# Designing a minibinder for a Caulobacter winged helix protein

The target was a winged helix DNA-binding protein from Caulobacter.

Target sequence: MTGSTMRSWSSPGAATTLESFAGFLLAMTSITPPRASARQMLAFCIVAMANIRNESINLADLMTAGGDDGDGKAILGRSIERTFGLFMEPTRQNPDGLGWVTQELDPDDRRKKYLKLTEKGWEAVATIAEGTWRAS

Starting binder sequence: DAVLDYFRRVLSADDIRIFRVLSRPMRDFARRSRRAARDGRMPARNIRYARAFGRLGESLEEVLDALSQ

Here is the predicted structure of the unmutated complex.
Amino acid sequence: MTGSTMRSWSSPGAATTLESFAGFLLAMTSITPPRASARQMLAFCIVAMANIRNESINLADLMTAGGDDGDGKAILGRSIERTFGLFMEPTRQNPDGLGWVTQELDPDDRRKKYLKLTEKGWEAVATIAEGTWRAS
Amino acid sequence: DAVLDYFRRVLSADDIRIFRVLSRPMRDFARRSRRAARDGRMPARNIRYARAFGRLGESLEEVLDALSQ
Repeated sequence: MTGSTMRSWSSPGAATTLESFAGFLLAMTSITPPRASARQMLAFCIVAMANIRNESINLADLMTAGGDDGDGKAILGRSIERTFGLFMEPTRQNPDGLGWVTQELDPDDRRKKYLKLTEKGWEAVATIAEGTWRAS
Repeated sequence: DAVLDYFRRVLSADDIRIFRVLSRPMRDFARRSRRAARDGRMPARNIRYARAFGRLGESLEEVLDALSQ
């Protein structure tokens, strides 16, 4: 990154902020099926952010990060396996999976499974980042 | 503002509520990522992605408040 490595992450004004959100939504909708939900976008973003920081995340962590509604019910937890299945590799039971995320076993504990971005998943992240971020 | 009016028409109240759930993890992500980058702990290939998601996370709640008027 030339000439802009010292640039602050802060953005100017509310109008620029709204444009970044618009870019995020356009990018997400351009690469997901037409019926992808806000809950699915939320779930993928949480997994993507963990992977960007090279941090481990499993399904239980994802449910926790999604939080609860005002009645104490987990927003992601009721159907997280079904909801997140959109991003997983296709199987006989879920042939429409996008293949952006895979589960990898913890080498020290086979009962621990972590959600990792595939090559296609990183391409999706790049598209979202480009849509959200304007050239500096 | 034409962009605000557009999003008010196409995003349901439930959509806005779901995106508001995202605002906290994204703000936390922005904070932690700035710290990691400053300390040299962010993988170099991921810095541009962290900036994009972090920038959105720092302002998402403000955007959603504006959409909820």

All structures and effects on binding were predicted by computer, not measured.

## The binder's second and third helices

In round 1, Phe19→Leu, Pro43→Asp and Ala52→Glu seemed to diminish predicted affinity sharply relative to the starting design, the first template. The variant could not be placed reliably on the target. In the template, binder Phe19 lay against target Leu25, Ala38 and Met41, Ala52 met target Ala129, and loop residue Pro43 only grazed the target. A smaller side chain and new charges near nonpolar surface were all plausible liabilities.

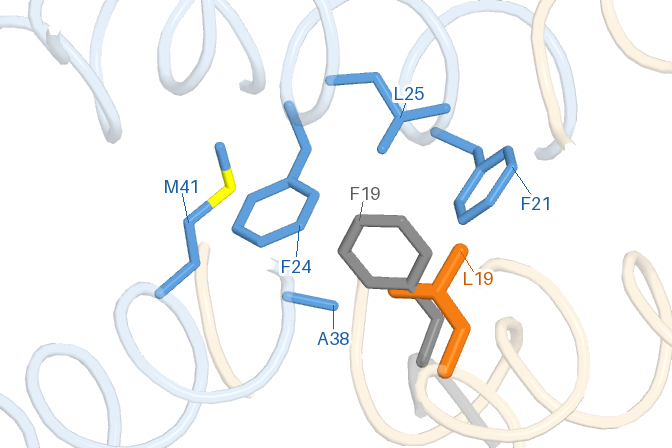
Phe19→Leu near target Phe21, Leu25, Ala38 and Met41, with the old side chain gray, the new one orange and target residues blue. Here and below, any dashes link polar atoms that lie close in one sampled model; the text counts only contacts that most of the models share.

In round 2, predicted binding strength for the Asn46→Leu, Tyr49→Phe and Ala52→Tyr variant seemed far lower than for the template. No dependable complex emerged. Binder Asn46 had hydrogen-bonded to the backbone of target Ile52, which a leucine side chain cannot do. Its helix 3 neighbor Tyr49 had rested on target Ile52, Trp122, Val125 and Ala126. A tyrosine at binder position 52 may also have crowded target Ala129.

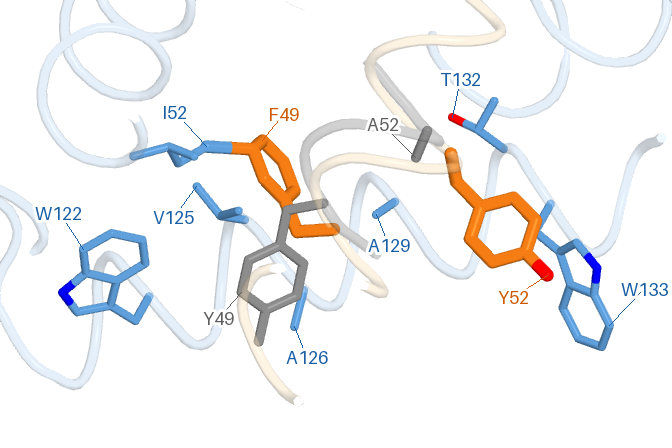
Tyr49→Phe and Ala52→Tyr near target Ile52, Trp122, Val125 and Ala129.

As for Ile18→Phe, Ala30→His and Leu60→Ile in round 3, the binder ended up binding much worse in the prediction. Binder Ile18 had fitted against target Ala38, Arg39 and Leu42. Phenylalanine traded Leu42 for target Ile75, and the salt bridge from binder Asp14 to target Arg39 disappeared, so the ring may have been too bulky. Binder Ile60 kept leucine's contact with target Phe21, while position 30 stayed off the interface.

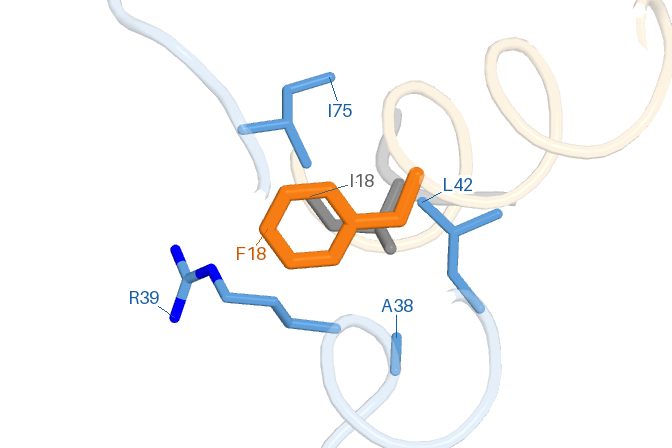
Ile18→Phe beside target Ala38, Arg39, Leu42 and Ile75.

In round 4, the predicted grip of the Val21→Ala and Arg55→Gln variant tightened. Binder Arg55 had simply leaned on target Trp133. Glutamine kept that contact and hydrogen-bonded to target Ser11, Ser20 and the backbone of Arg134. Binder Ala21 gave up valine's contacts with target Leu42 and Gly66, retaining Ile75. An amide, able to donate and accept hydrogen bonds, probably suited its polar surroundings, though neither mutation was tried alone. This variant became the template.

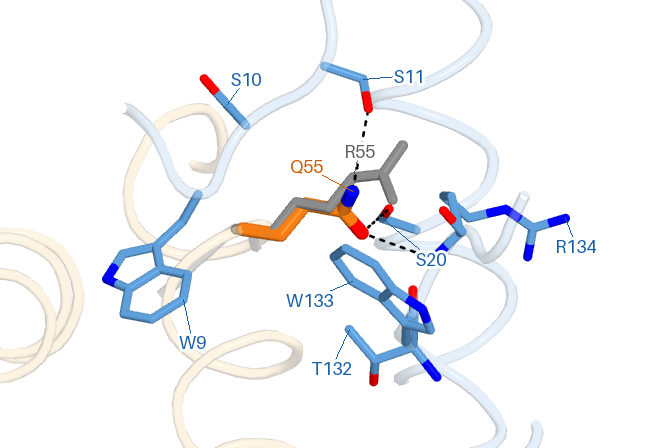
Arg55→Gln among target Ser11, Ser20, Trp133 and Arg134.

## The surface around target Phe21

With Asp1→His, Phe7→Tyr and Arg17→Pro in round 5, predicted binding came out weaker than for the template. Binder Tyr7 retained phenylalanine's contacts with target Leu18, Ala22 and Leu25, adding Phe21 and hydrogen bonds to the target backbone. Binder Pro17 lost arginine's salt bridge to target Asp69 but also its unfavorable proximity to target Arg39. Position 1 made no lasting contact either way. Burying the hydroxyl may have carried a cost, but the contacts offered no clear explanation.

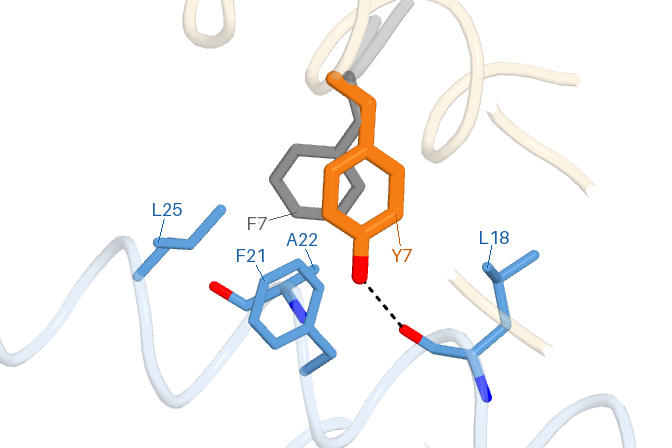
Phe7→Tyr beside target Leu18, Phe21, Ala22 and Leu25.

In round 6, Ala37→Ser, Met42→Asp and Leu56→Gly seemed to reduce predicted affinity greatly. The binder's placement became uncertain. Its Leu56 had nestled among target Ser20, Phe21, Phe24 and Thr132, and glycine would both empty that space and destabilize helix 3. Binder Met42 had touched target Arg53, whereas Ala37 had no regular partner.

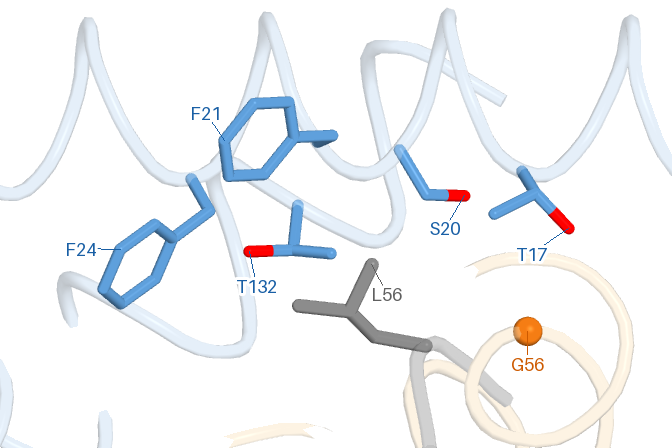
Leu56→Gly near target Ser20, Phe21, Phe24 and Thr132.

In round 7, modelled binding strength for the Leu11→Tyr, Ala30→Met and Leu56→Ser variant fell far below the template's. Of leucine's partners, binder Ser56 kept only target Phe24. Binder Leu11 had covered target Phe21 and Leu25, but tyrosine merely brushed Leu25 and Thr29. The backbone hydrogen bond from binder position 30 to target Trp9 also vanished. Thinner hydrophobic cover around target Phe21 was a likely cause.

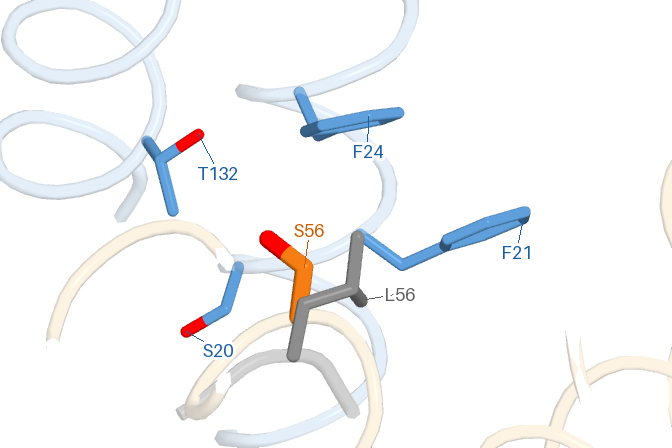
Leu56→Ser near target Ser20, Phe21, Phe24 and Thr132.

## Helix 3 against target Trp9, Ile128 and Trp133

As for Ala30→Asn, Arg51→Ile and Phe53→His in round 8, the binder was predicted to bind far worse. No trustworthy arrangement was found. Binder Phe53 had sat among target Met49, Ile52 and Ile128, a greasy site probably ill suited to polar histidine. Binder Arg51 had lain against target Trp9 and Trp133, and isoleucine lacks the reach and positive charge that pair well with such rings. Binder Ala30 had also met target Trp9.

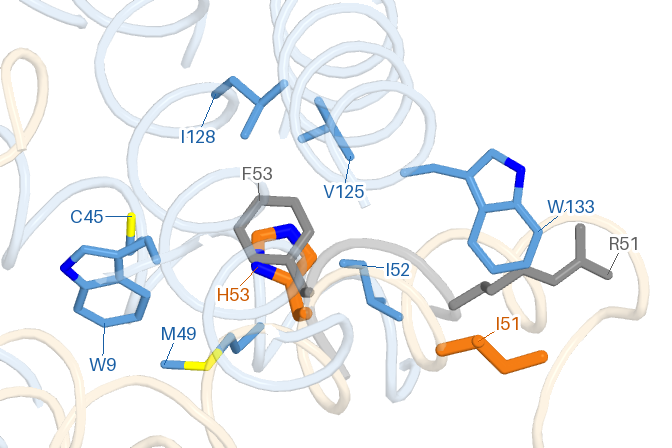
Phe53→His and Arg51→Ile near target Trp9, Met49, Ile52, Ile128 and Trp133.

In round 9, the computed grip of the Ala52→Ile, Glu58→Met and Leu60→Met variant loosened considerably. Binder Glu58 had hydrogen-bonded to target Trp9 and Ser10, and methionine made no stable contact in its place. Binder Ile52 kept alanine's partners, target Ala129, Thr132 and Trp133, while Met60 stayed on target Phe21. The lost hydrogen bonds may have mattered, as may the extra bulk at binder position 52.

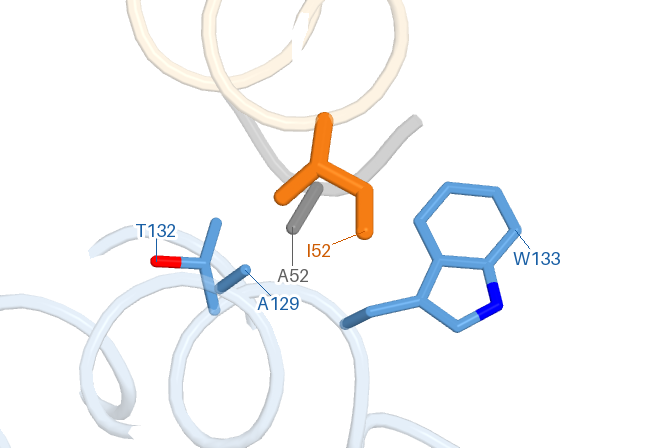
Ala52→Ile against target Ala129, Thr132 and Trp133.

## Helix 2 beside target Arg39 and Arg53

With Ala2→Pro, Ile18→Thr and Ala36→Asp in round 10, predicted binding came out stronger than for the template. Binder position 36, previously without a partner, now formed a salt bridge with target Arg53. Binder Thr18, branched like isoleucine but smaller, stayed against target Ala38, Arg39 and Leu42 while releasing Ile75. Binder position 2 remained off the target. The new charge pair was an appealing explanation, although it was not isolated. All three mutations entered the template.

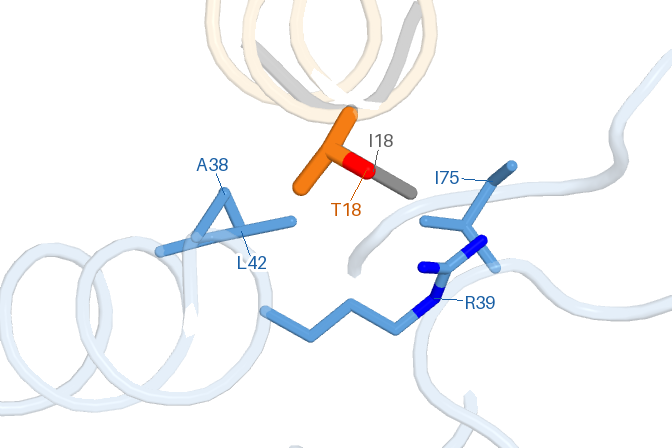
Ile18→Thr beside target Ala38, Arg39, Leu42 and Ile75.

In round 11, Arg32→Ile, Ala50→Asp and Leu67→Thr seemed to diminish predicted affinity severely. Binder Ile32 still touched target Arg53, without arginine's charge repulsion, and binder Asp50, replacing a marginal contact, formed a salt bridge to the same residue. However, binder Thr67 lost leucine's contact with target Phe21, and binder Asn46 left target Trp122. Better charge matching apparently did not offset losses elsewhere.

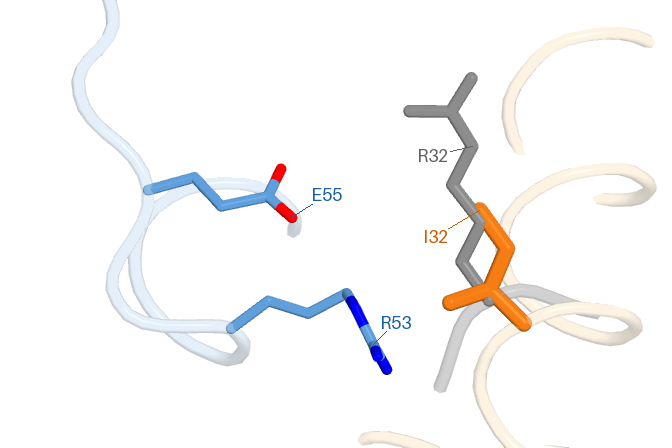
Arg32→Ile near target Arg53 and Glu55.

In round 12, expected binding strength for the Phe7→Asp, Thr18→Glu and Ala50→Ile variant was much lower than for the template. Binder Glu18 gained a salt bridge to target Arg39 but lost Leu42, and the bridge from binder Asp14 disappeared. Binder Asp7 kept target Ala22 but lost Leu25, leaving a charge on a nonpolar patch, which was probably costly. Binder Ile50 settled against target Ile52.

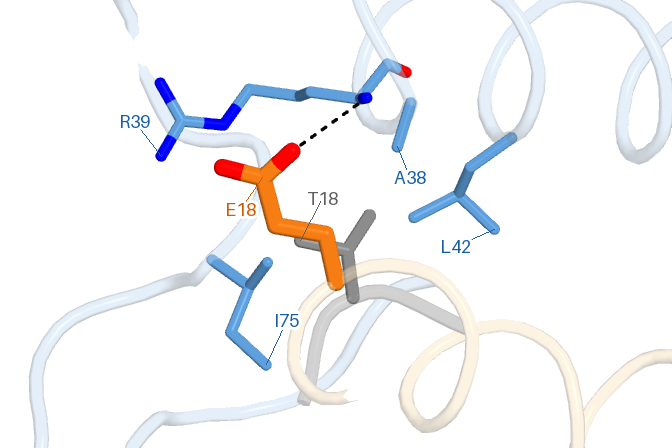
Thr18→Glu beside target Ala38, Arg39, Leu42 and Ile75.

## The binder's N-terminus and the hydrophobic center

As for Asp1→Trp and Leu60→Glu in round 13, the binder ended up with worse predicted binding. Binder Asp1 had only skimmed target Leu18, whereas tryptophan lay against both Leu18 and Ala15. Binder Glu60 remained on target Phe21, as leucine had. The penalty for moving a carboxylate out of water and beside that ring may have outweighed any N-terminal gain.

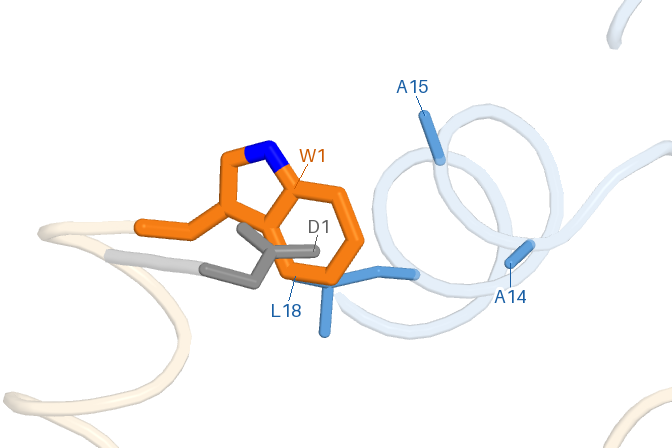
Asp1→Trp near target Ala14, Ala15 and Leu18.

In round 14, the modelled grip of the Phe7→Arg, Ala30→Leu and Leu56→Lys variant loosened greatly. The binder moved on the target, and its Arg7 lost phenylalanine's contacts with target Ala22 and Leu25. Binder Lys56 kept target Phe24 and reached Ala129 but abandoned Phe21 and Thr132. Binder Leu30 lost alanine's faint touch on target Trp9. Both new charges replaced hydrophobic contact residues, which probably encouraged the movement.

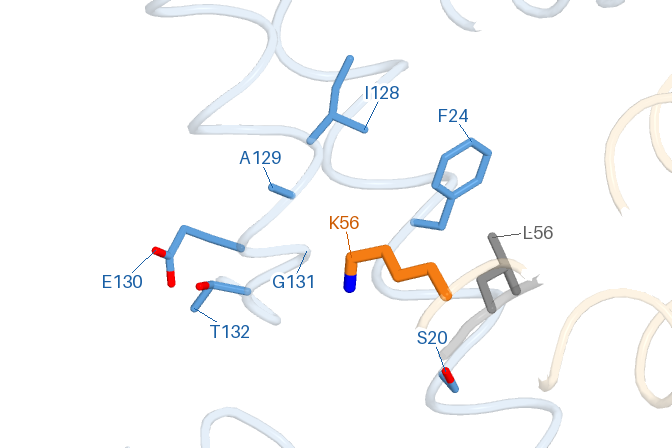
Leu56→Lys near target Phe24, Ala129 and Thr132.

With Asp1→His, Arg17→Pro and Leu60→Met in round 15, computed binding came out stronger than for the template. Binder His1 rested on target Leu18, which aspartate had hardly reached. Binder Pro17 grazed target Ile75 where arginine had lacked a partner, and Met60 preserved the contact with target Phe21. Binder Phe19 regained target Met41, although Asp14 lost its salt bridge to target Arg39. This variant became the template.

Each of these mutations had appeared in a weaker-predicted variant, in round 5 or 9. Their companions there, or the earlier template, may have made the difference.

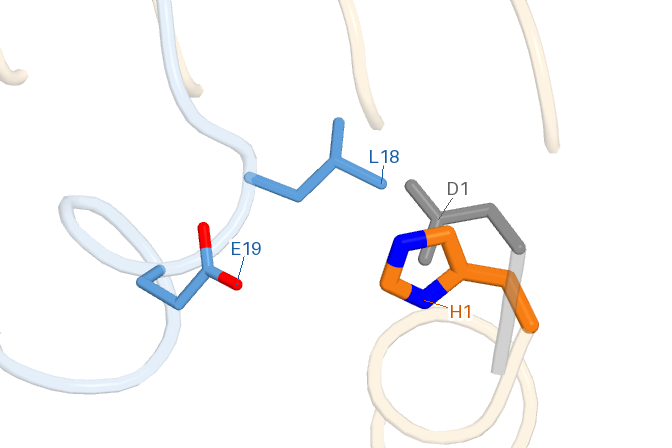
Asp1→His beside target Leu18 and Glu19.

In round 16, Phe19→Gln and Ser33→Asp seemed to cut predicted affinity sharply. The binder sat differently, and its Gln19 met target Leu42 instead of phenylalanine's partners Phe21, Ala38 and Met41. Binder position 33 left target Trp9 for a salt bridge with Arg53. Together with round 1, this suggested that the site needed a large nonpolar ring at binder position 19.

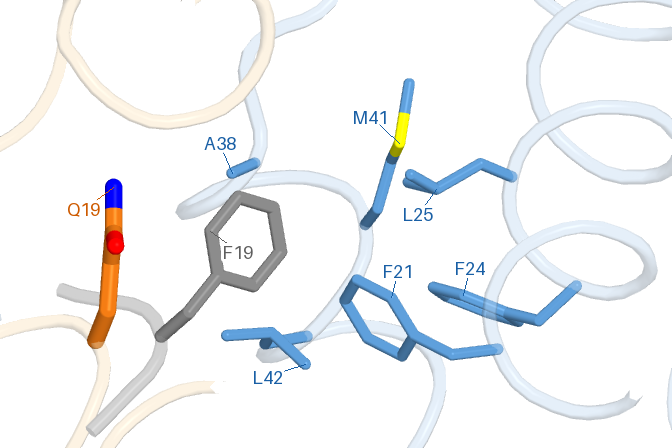
Phe19→Gln near target Phe21, Ala38, Met41 and Leu42.

## What the target wants from a binder

The best design came from round 15 and was predicted to bind far better than the start, with a confidently modelled interface. It carried His1, Pro2, Pro17, Thr18, Ala21, Asp36, Gln55 and Met60.

Final binder sequence: HPVLDYFRRVLSADDIPTFRALSRPMRDFARRSRRDARDGRMPARNIRYARAFGQLGESMEEVLDALSQ

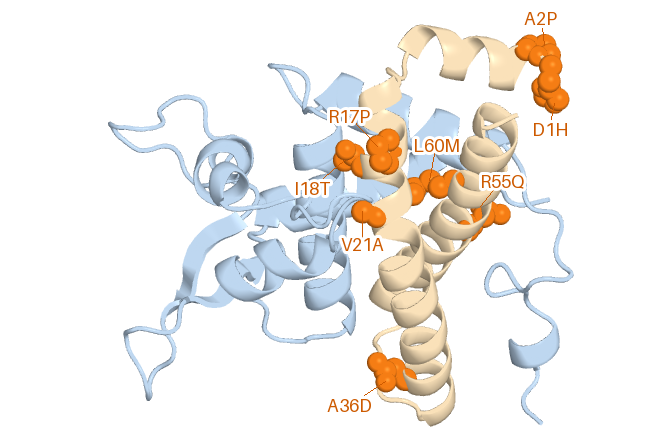
The final complex, with the target pale blue, the binder pale orange and side chains that differ from the start as orange spheres.

The predictions favored continuous hydrophobic cover. Binder Phe7, Phe19, Leu56 and Met60 surrounded target Phe21, with the N-terminal residues on target Leu18. Binder Leu22, Met26, Phe29, Tyr49 and Phe53 covered the surface from target Leu42 through Met49 and Ile52 to Ile128. Compact side chains were favored at binder positions 18 and 52, threonine and alanine respectively.

Polar groups were favored at the edges: binder Gln55 bonding to target Ser20 and Arg134, Asp36 pairing with target Arg53, and Asn46 bonding to the backbone of target Ile52. Because mutations always came in groups, these individual preferences remained inferences.

The predictions argued against charges at binder positions 7, 56 and 60, against shrinking Phe19 or Leu56, and against polar replacements for Phe19 or Phe53. New salt bridges did not rescue variants that gave up hydrophobic contacts, so the approach they favored was to preserve the nonpolar center and add polar partners around it.